The target is a thioredoxin from Bacteroidota, possibly one domain of a longer protein. Its binding site spans several helices and loops and mixes hydrophobic and basic side chains.

Target sequence: MKKLLPLLLFFAVTGTRAQDLKTFKAYDPNADAAAGIAKAVALAKKEKKHVFISVGGNWCIWCARFDHFTKADPSIDSVVKKGYIVYHLNYSKENKNLPVLAGFAFPQRFGFPVFLILNEEGKLIHTQNSSYLEEGKGYSKEKVMGFFADWTPGAMDPGKYKEQ

Starting minibinder, 63 residues: VPPGLSPMQARALRQMMMPLVDAAENGPETLSDEDILGIAQGLEFYSDDPELMRAFEEAVRAL

Binder helix 1 lies against target Trp62 and the stretch from Gln108 to Phe112. Helix 2 runs past target Arg17, Leu21, Trp59 and Lys93, and acidic binder residues pair with target Arg17, Arg65 and Lys137. None of these binders has been made or assayed; all structures and binding effects are predictions. Each variant is built from, and compared with, the best design so far, called the template.

I36R+G42K, in helix 2, is predicted to diminish binding greatly. Neither original residue has a steady target contact. The new arginine and lysine only graze target Thr14 and Trp59, respectively, while binder Tyr46 loses its packing against Trp59. Added positive charge may suit this basic site poorly, but the two effects cannot be separated.

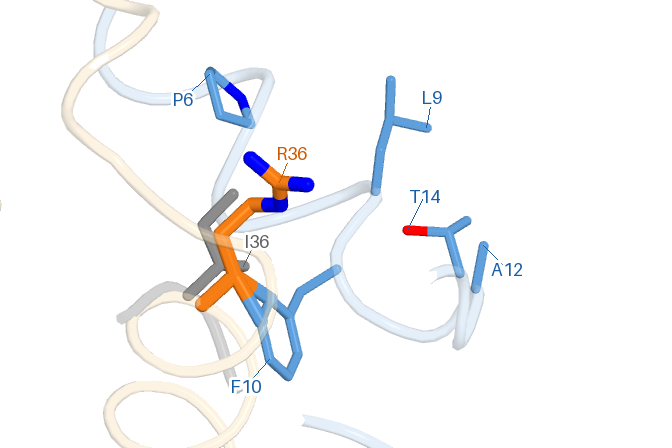
I36R near target Leu9, Phe10 and Thr14, with the old side chain gray, the new one orange and target residues blue. These views use one predicted model apiece and draw its polar contacts as dashes; a bond that most other predictions lack is treated as absent in the text.

With D35E, predicted binding is reduced. Asp35 in helix 2 forms salt bridges with target Arg65 and Lys137, whereas glutamate keeps only the latter, and binder Met18 also loses contact with that lysine. The shorter side chain probably positions its carboxylate better between the two charges.

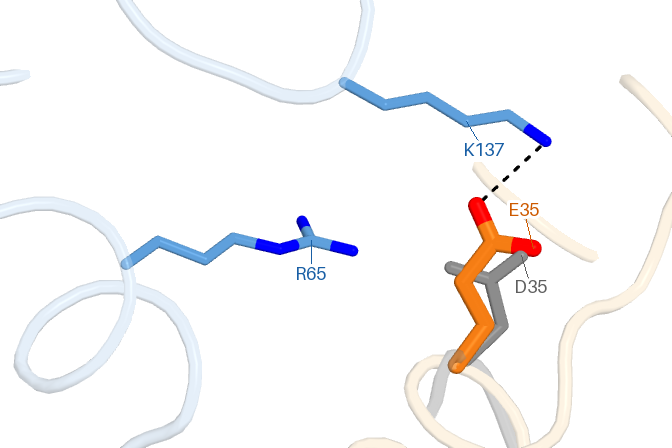
D35E with target Arg65 and Lys137.

T30W+E34H gives a large predicted loss. Binder loop position 30 keeps its backbone hydrogen bond to target Lys137. In helix 2, histidine touches target Arg17, Ala18 and Leu21 and hydrogen-bonds to the Arg17 backbone, but forfeits glutamate's salt bridges to Arg17 and Arg65. Binder Asp22 also loses its bridge to target Lys137. Lost charge pairing is a plausible cause, although neither replacement is examined alone.

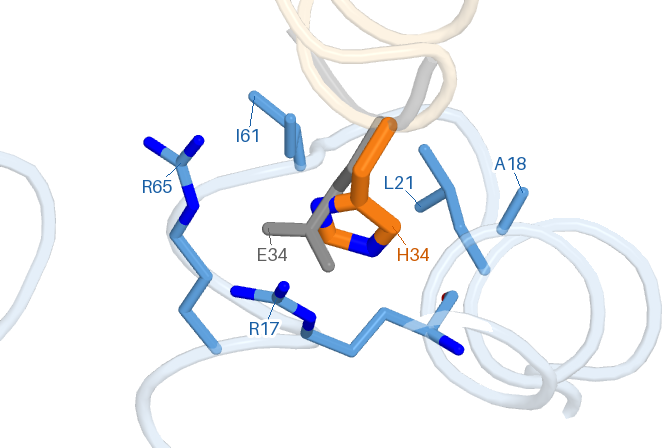
E34H among target Arg17, Ala18, Leu21, Ile61 and Arg65.

Q41R is predicted to boost binding. This helix 2 position stays against target Trp59, and arginine adds hydrogen bonds to the backbone of target Leu21 and Lys22. Its longer reach appears to link two parts of the site. The variant becomes the template.

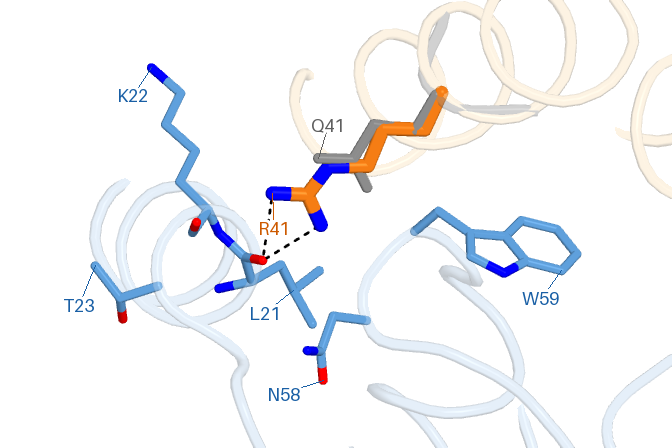
Q41R with target Leu21, Lys22 and Trp59.

F45W is predicted to be strongly deleterious. Like phenylalanine, tryptophan at this helix 2 position contacts target Trp59, Tyr91, Ser92 and Lys93. It adds a backbone hydrogen bond to Lys93, and binder Leu37 gains contact with target Ile61. These contacts do not explain the loss, though the larger ring may be hard to accommodate.

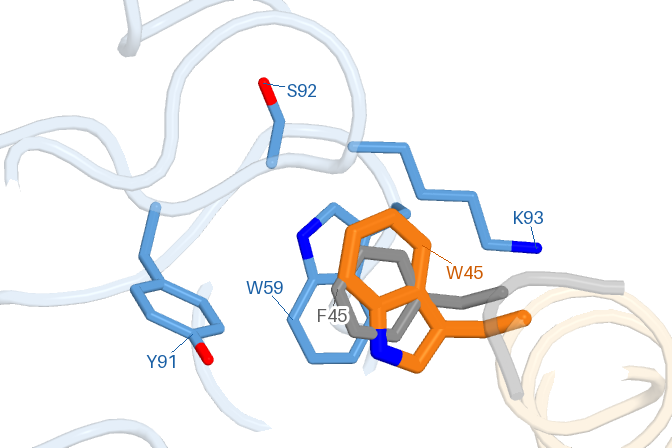
F45W beside target Trp59, Tyr91, Ser92 and Lys93.

The Y46M variant is predicted to bind much more weakly. Tyr46 in helix 2 rests against target Trp59, whereas methionine finds no steady partner, and binder Arg11 loses its packing against target Phe110. The flat ring probably offers the tryptophan a surface that a flexible chain cannot.

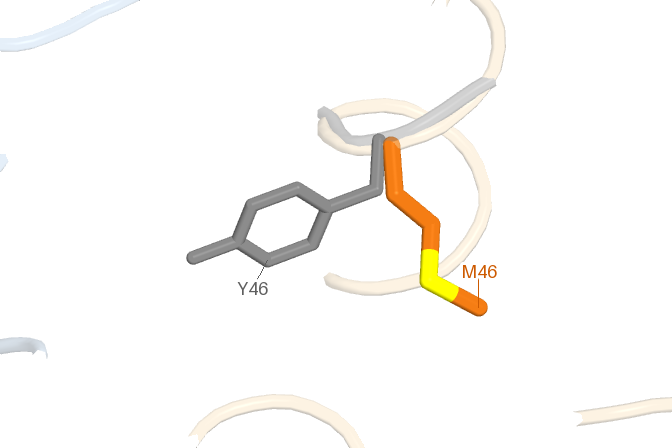
Y46M, with the old binder overlaid on the new pose and no target residue near enough to draw.

R41M leaves predicted binding essentially unchanged. Methionine gives up arginine's hydrogen bonds but lies against target Leu21 and Trp59, suggesting that nonpolar contact can link these regions about as well. The template retains Arg41.

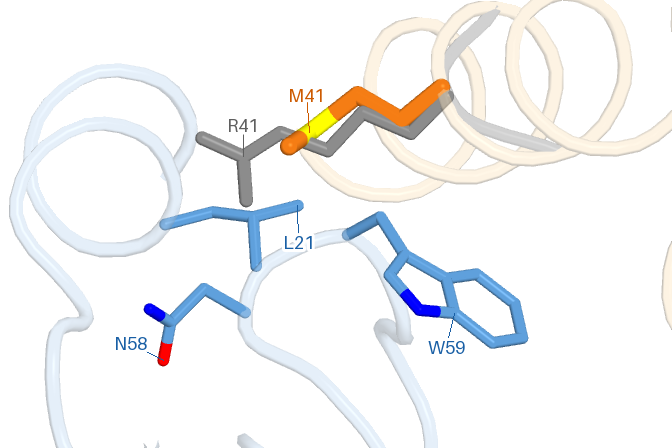
R41M near target Leu21, Asn58 and Trp59, with the old binder overlaid on the new pose.

For M18Q+A24D, in helix 1, predicted binding is sharply reduced. In the template, Met18 contacts target Trp62 and Lys137, while binder Ala24 has no steady target contact. The variant cannot be placed reliably, so its contacts are unknown. Either losing a hydrophobic contact or putting aspartate into a helix could contribute.

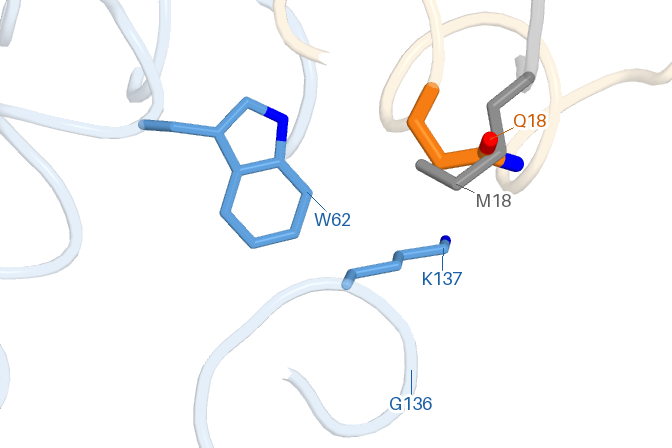
M18Q with target Trp62, Gly136 and Lys137.

F45Y is predicted to diminish binding. Tyrosine still touches target Trp59, Ser92 and Lys93 and gains a backbone hydrogen bond to Lys93, but no longer meets Tyr91. Binder Ser47 also loses its hydrogen bond to target Lys93. As with tryptophan, enlarging the aromatic side chain seems unfavorable.

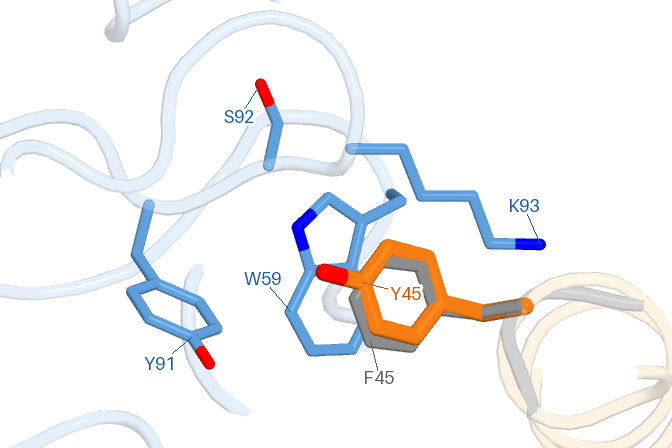
F45Y near target Trp59, Tyr91, Ser92 and Lys93, with the old binder overlaid on the new pose.

F45Q yields a predicted gain. Glutamine gives up contact with target Tyr91 but remains against Trp59, Ser92 and Lys93, adding hydrogen bonds to Trp59 and the Lys93 backbone. Elsewhere, target Arg109 gains contact with binder Pro7 and loses its backbone hydrogen bond with binder Met8. A slimmer, flexible side chain may fit these target loops better than a ring. Gln45 is carried forward.

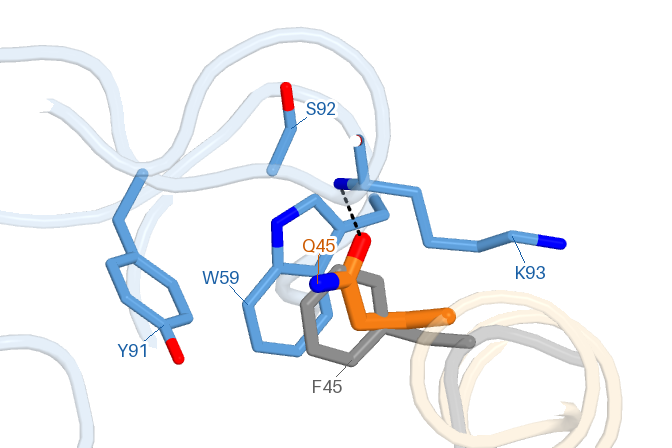
F45Q beside target Trp59, Tyr91, Ser92 and Lys93.

With R11K+R41Y, predicted binding is improved. In helix 1 of the template, Arg11 simply rests against target Phe110 and Gly111. Lysine keeps the Gly111 contact and hydrogen-bonds to target Asn129, Ser131 and the Phe110 backbone, as arginine does in the starting design. Binder Tyr41 lacks arginine's hydrogen bonds but lies against target Leu21 and Trp59. Binder Met8 regains its backbone bond to target Arg109, while binder Pro7 loses that partner and binder Glu34 loses its bridge to target Arg17. Either replacement could account for the gain, and both enter the template.

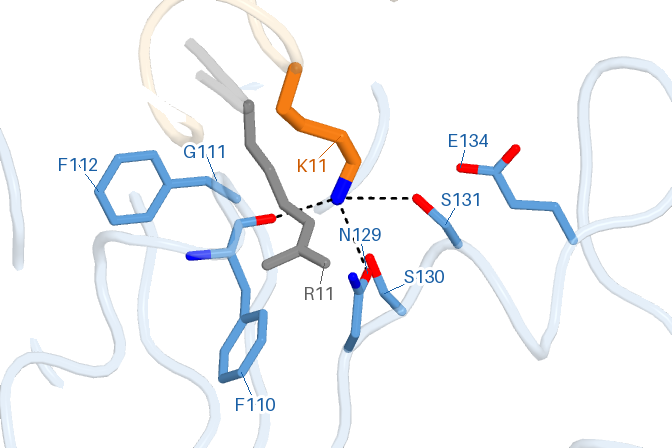
R11K among target Phe110, Gly111, Asn129 and Ser131.

E34D is predicted to be neutral. Binder Glu34 contacts target Arg17 and Ile61 and pairs with Arg65, whereas the shorter aspartate only brushes target Ala18 and Ile61. That salt bridge thus seems dispensable here, although retaining a negative charge may matter. The template keeps glutamate.

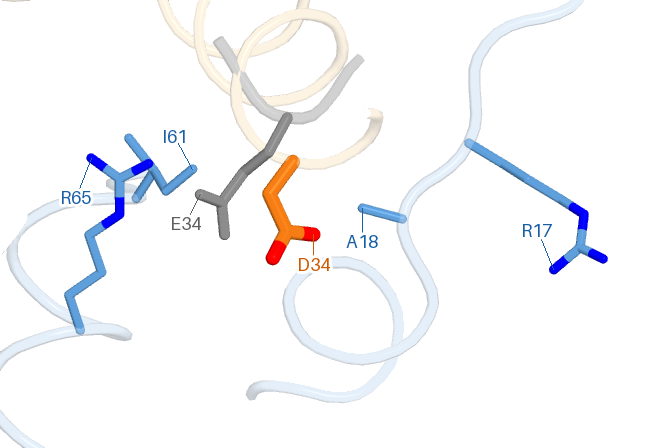
E34D with target Arg17, Ala18, Ile61 and Arg65.

V21I makes no appreciable difference to predicted binding and is not adopted. Neither side chain at this helix 1 position steadily touches the target, and loss of the hydrogen bond between binder Lys11 and target Asn129 appears tolerated.

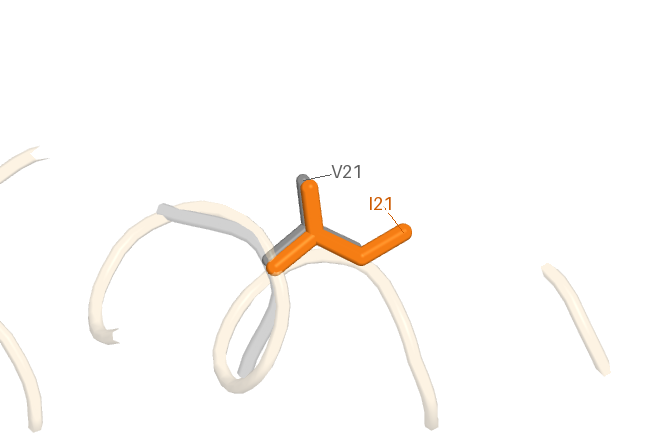
V21I, with no target residue near enough to draw.

The E44D variant is predicted to bind about as tightly as the template. Glu44 in helix 2 scarcely reaches target Lys93, whereas aspartate forms a salt bridge with it. That lysine also gains packing from binder Gln45 but loses its hydrogen bond with binder Ser47, and binder Asp35 loses packing against target Lys137. These changes may cancel, and the template keeps Glu44.

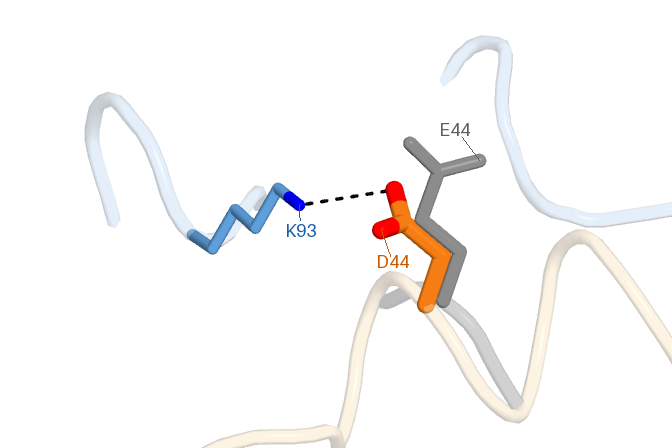
E44D beside target Lys93.

Predicted binding is about the same with Q45M. Methionine contacts target Trp59, Tyr91 and Ser92 without glutamine's hydrogen bonds, while binder Lys11 trades a hydrogen bond to target Ser131 for one to the backbone of target Pro113. This suggests that glutamine's advantage over phenylalanine owes more to shape and flexibility than to polarity. Gln45 stays in the template.

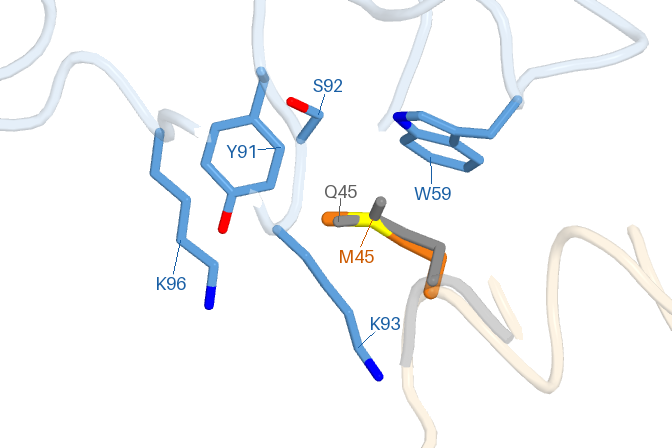
Q45M among target Trp59, Tyr91, Ser92 and Lys93.

Q45Y brings a large predicted loss. Tyrosine contacts target Trp59, Ser92 and Lys93 and makes a backbone hydrogen bond to Lys93, but lacks glutamine's bond to Trp59. Binder Tyr41 loses target Leu21, binder Glu34 shifts from target Ile61 to Leu21, and binder Lys11 again trades target Ser131 for Pro113. The rigid ring may disturb the seating of helix 2.

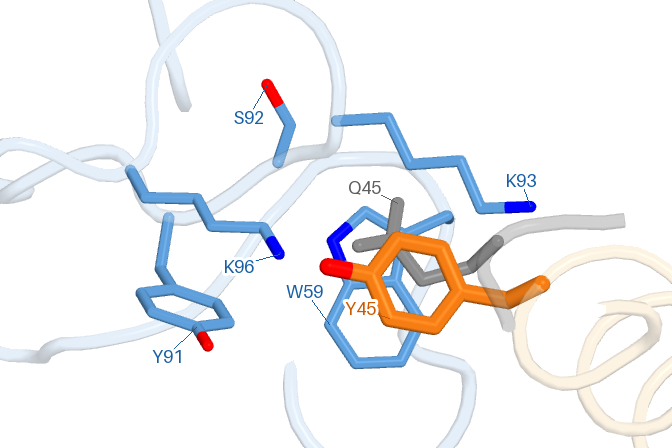
Q45Y among target Trp59, Tyr91, Ser92 and Lys93.

A40Q is predicted to be neutral and is not retained. Neither alanine nor glutamine at this helix 2 position holds a steady target contact, which probably explains the tolerance.

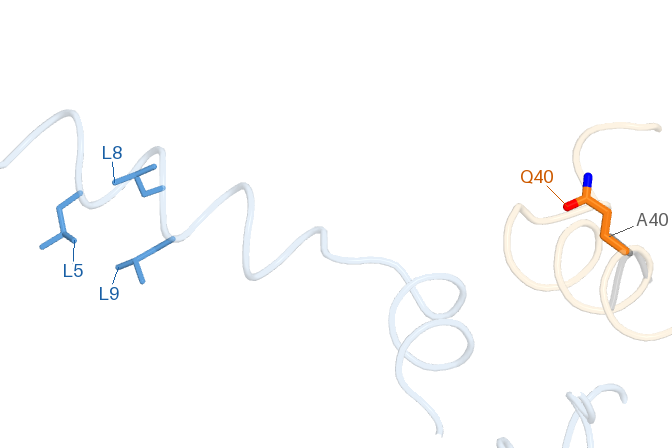
A40Q near target Leu5, Leu8 and Leu9.

The best design overall carries R11K+Q41Y+F45Q relative to the start. It is predicted to bind much more tightly than the starting binder, and its interface is modelled with confidence.

Final sequence: VPPGLSPMQAKALRQMMMPLVDAAENGPETLSDEDILGIAYGLEQYSDDPELMRAFEEAVRAL

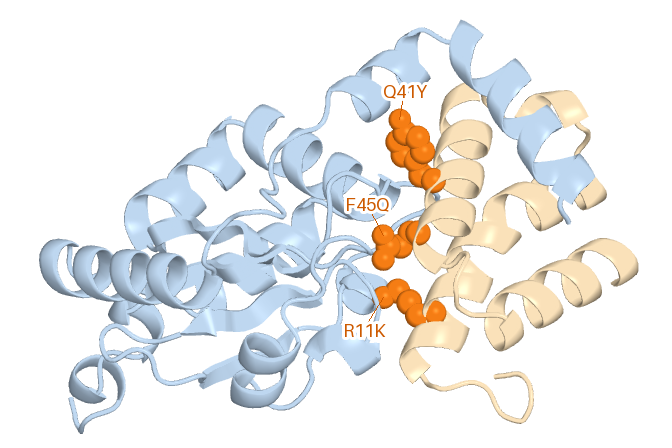
The final complex, with the target pale blue, the binder pale orange and side chains that differ from the start as orange spheres.

The predictions favor a binder that surrounds target Trp59 with three helix 2 side chains. Position 41 should also reach target Leu21, as arginine, methionine and tyrosine do. Position 45 is best served by flexible glutamine or methionine, and position 46 by tyrosine rather than methionine. On helix 1, Met8 and Lys11 engage the target segment around Phe110, although lysine's benefit is not isolated, and binder Gln15 and Met18 cover target Trp62. The basic patch of target Arg65 and Lys137 favors aspartate at binder position 35, while either acid serves at 34. The predictions argue against aromatic rings at position 45, lengthening binder Asp35 and removing the ring at 46. Less certainly, because the evidence comes from paired replacements, they also disfavor positive charges at binder positions 36 and 42, loss of the acid at 34 and a polar residue at 18.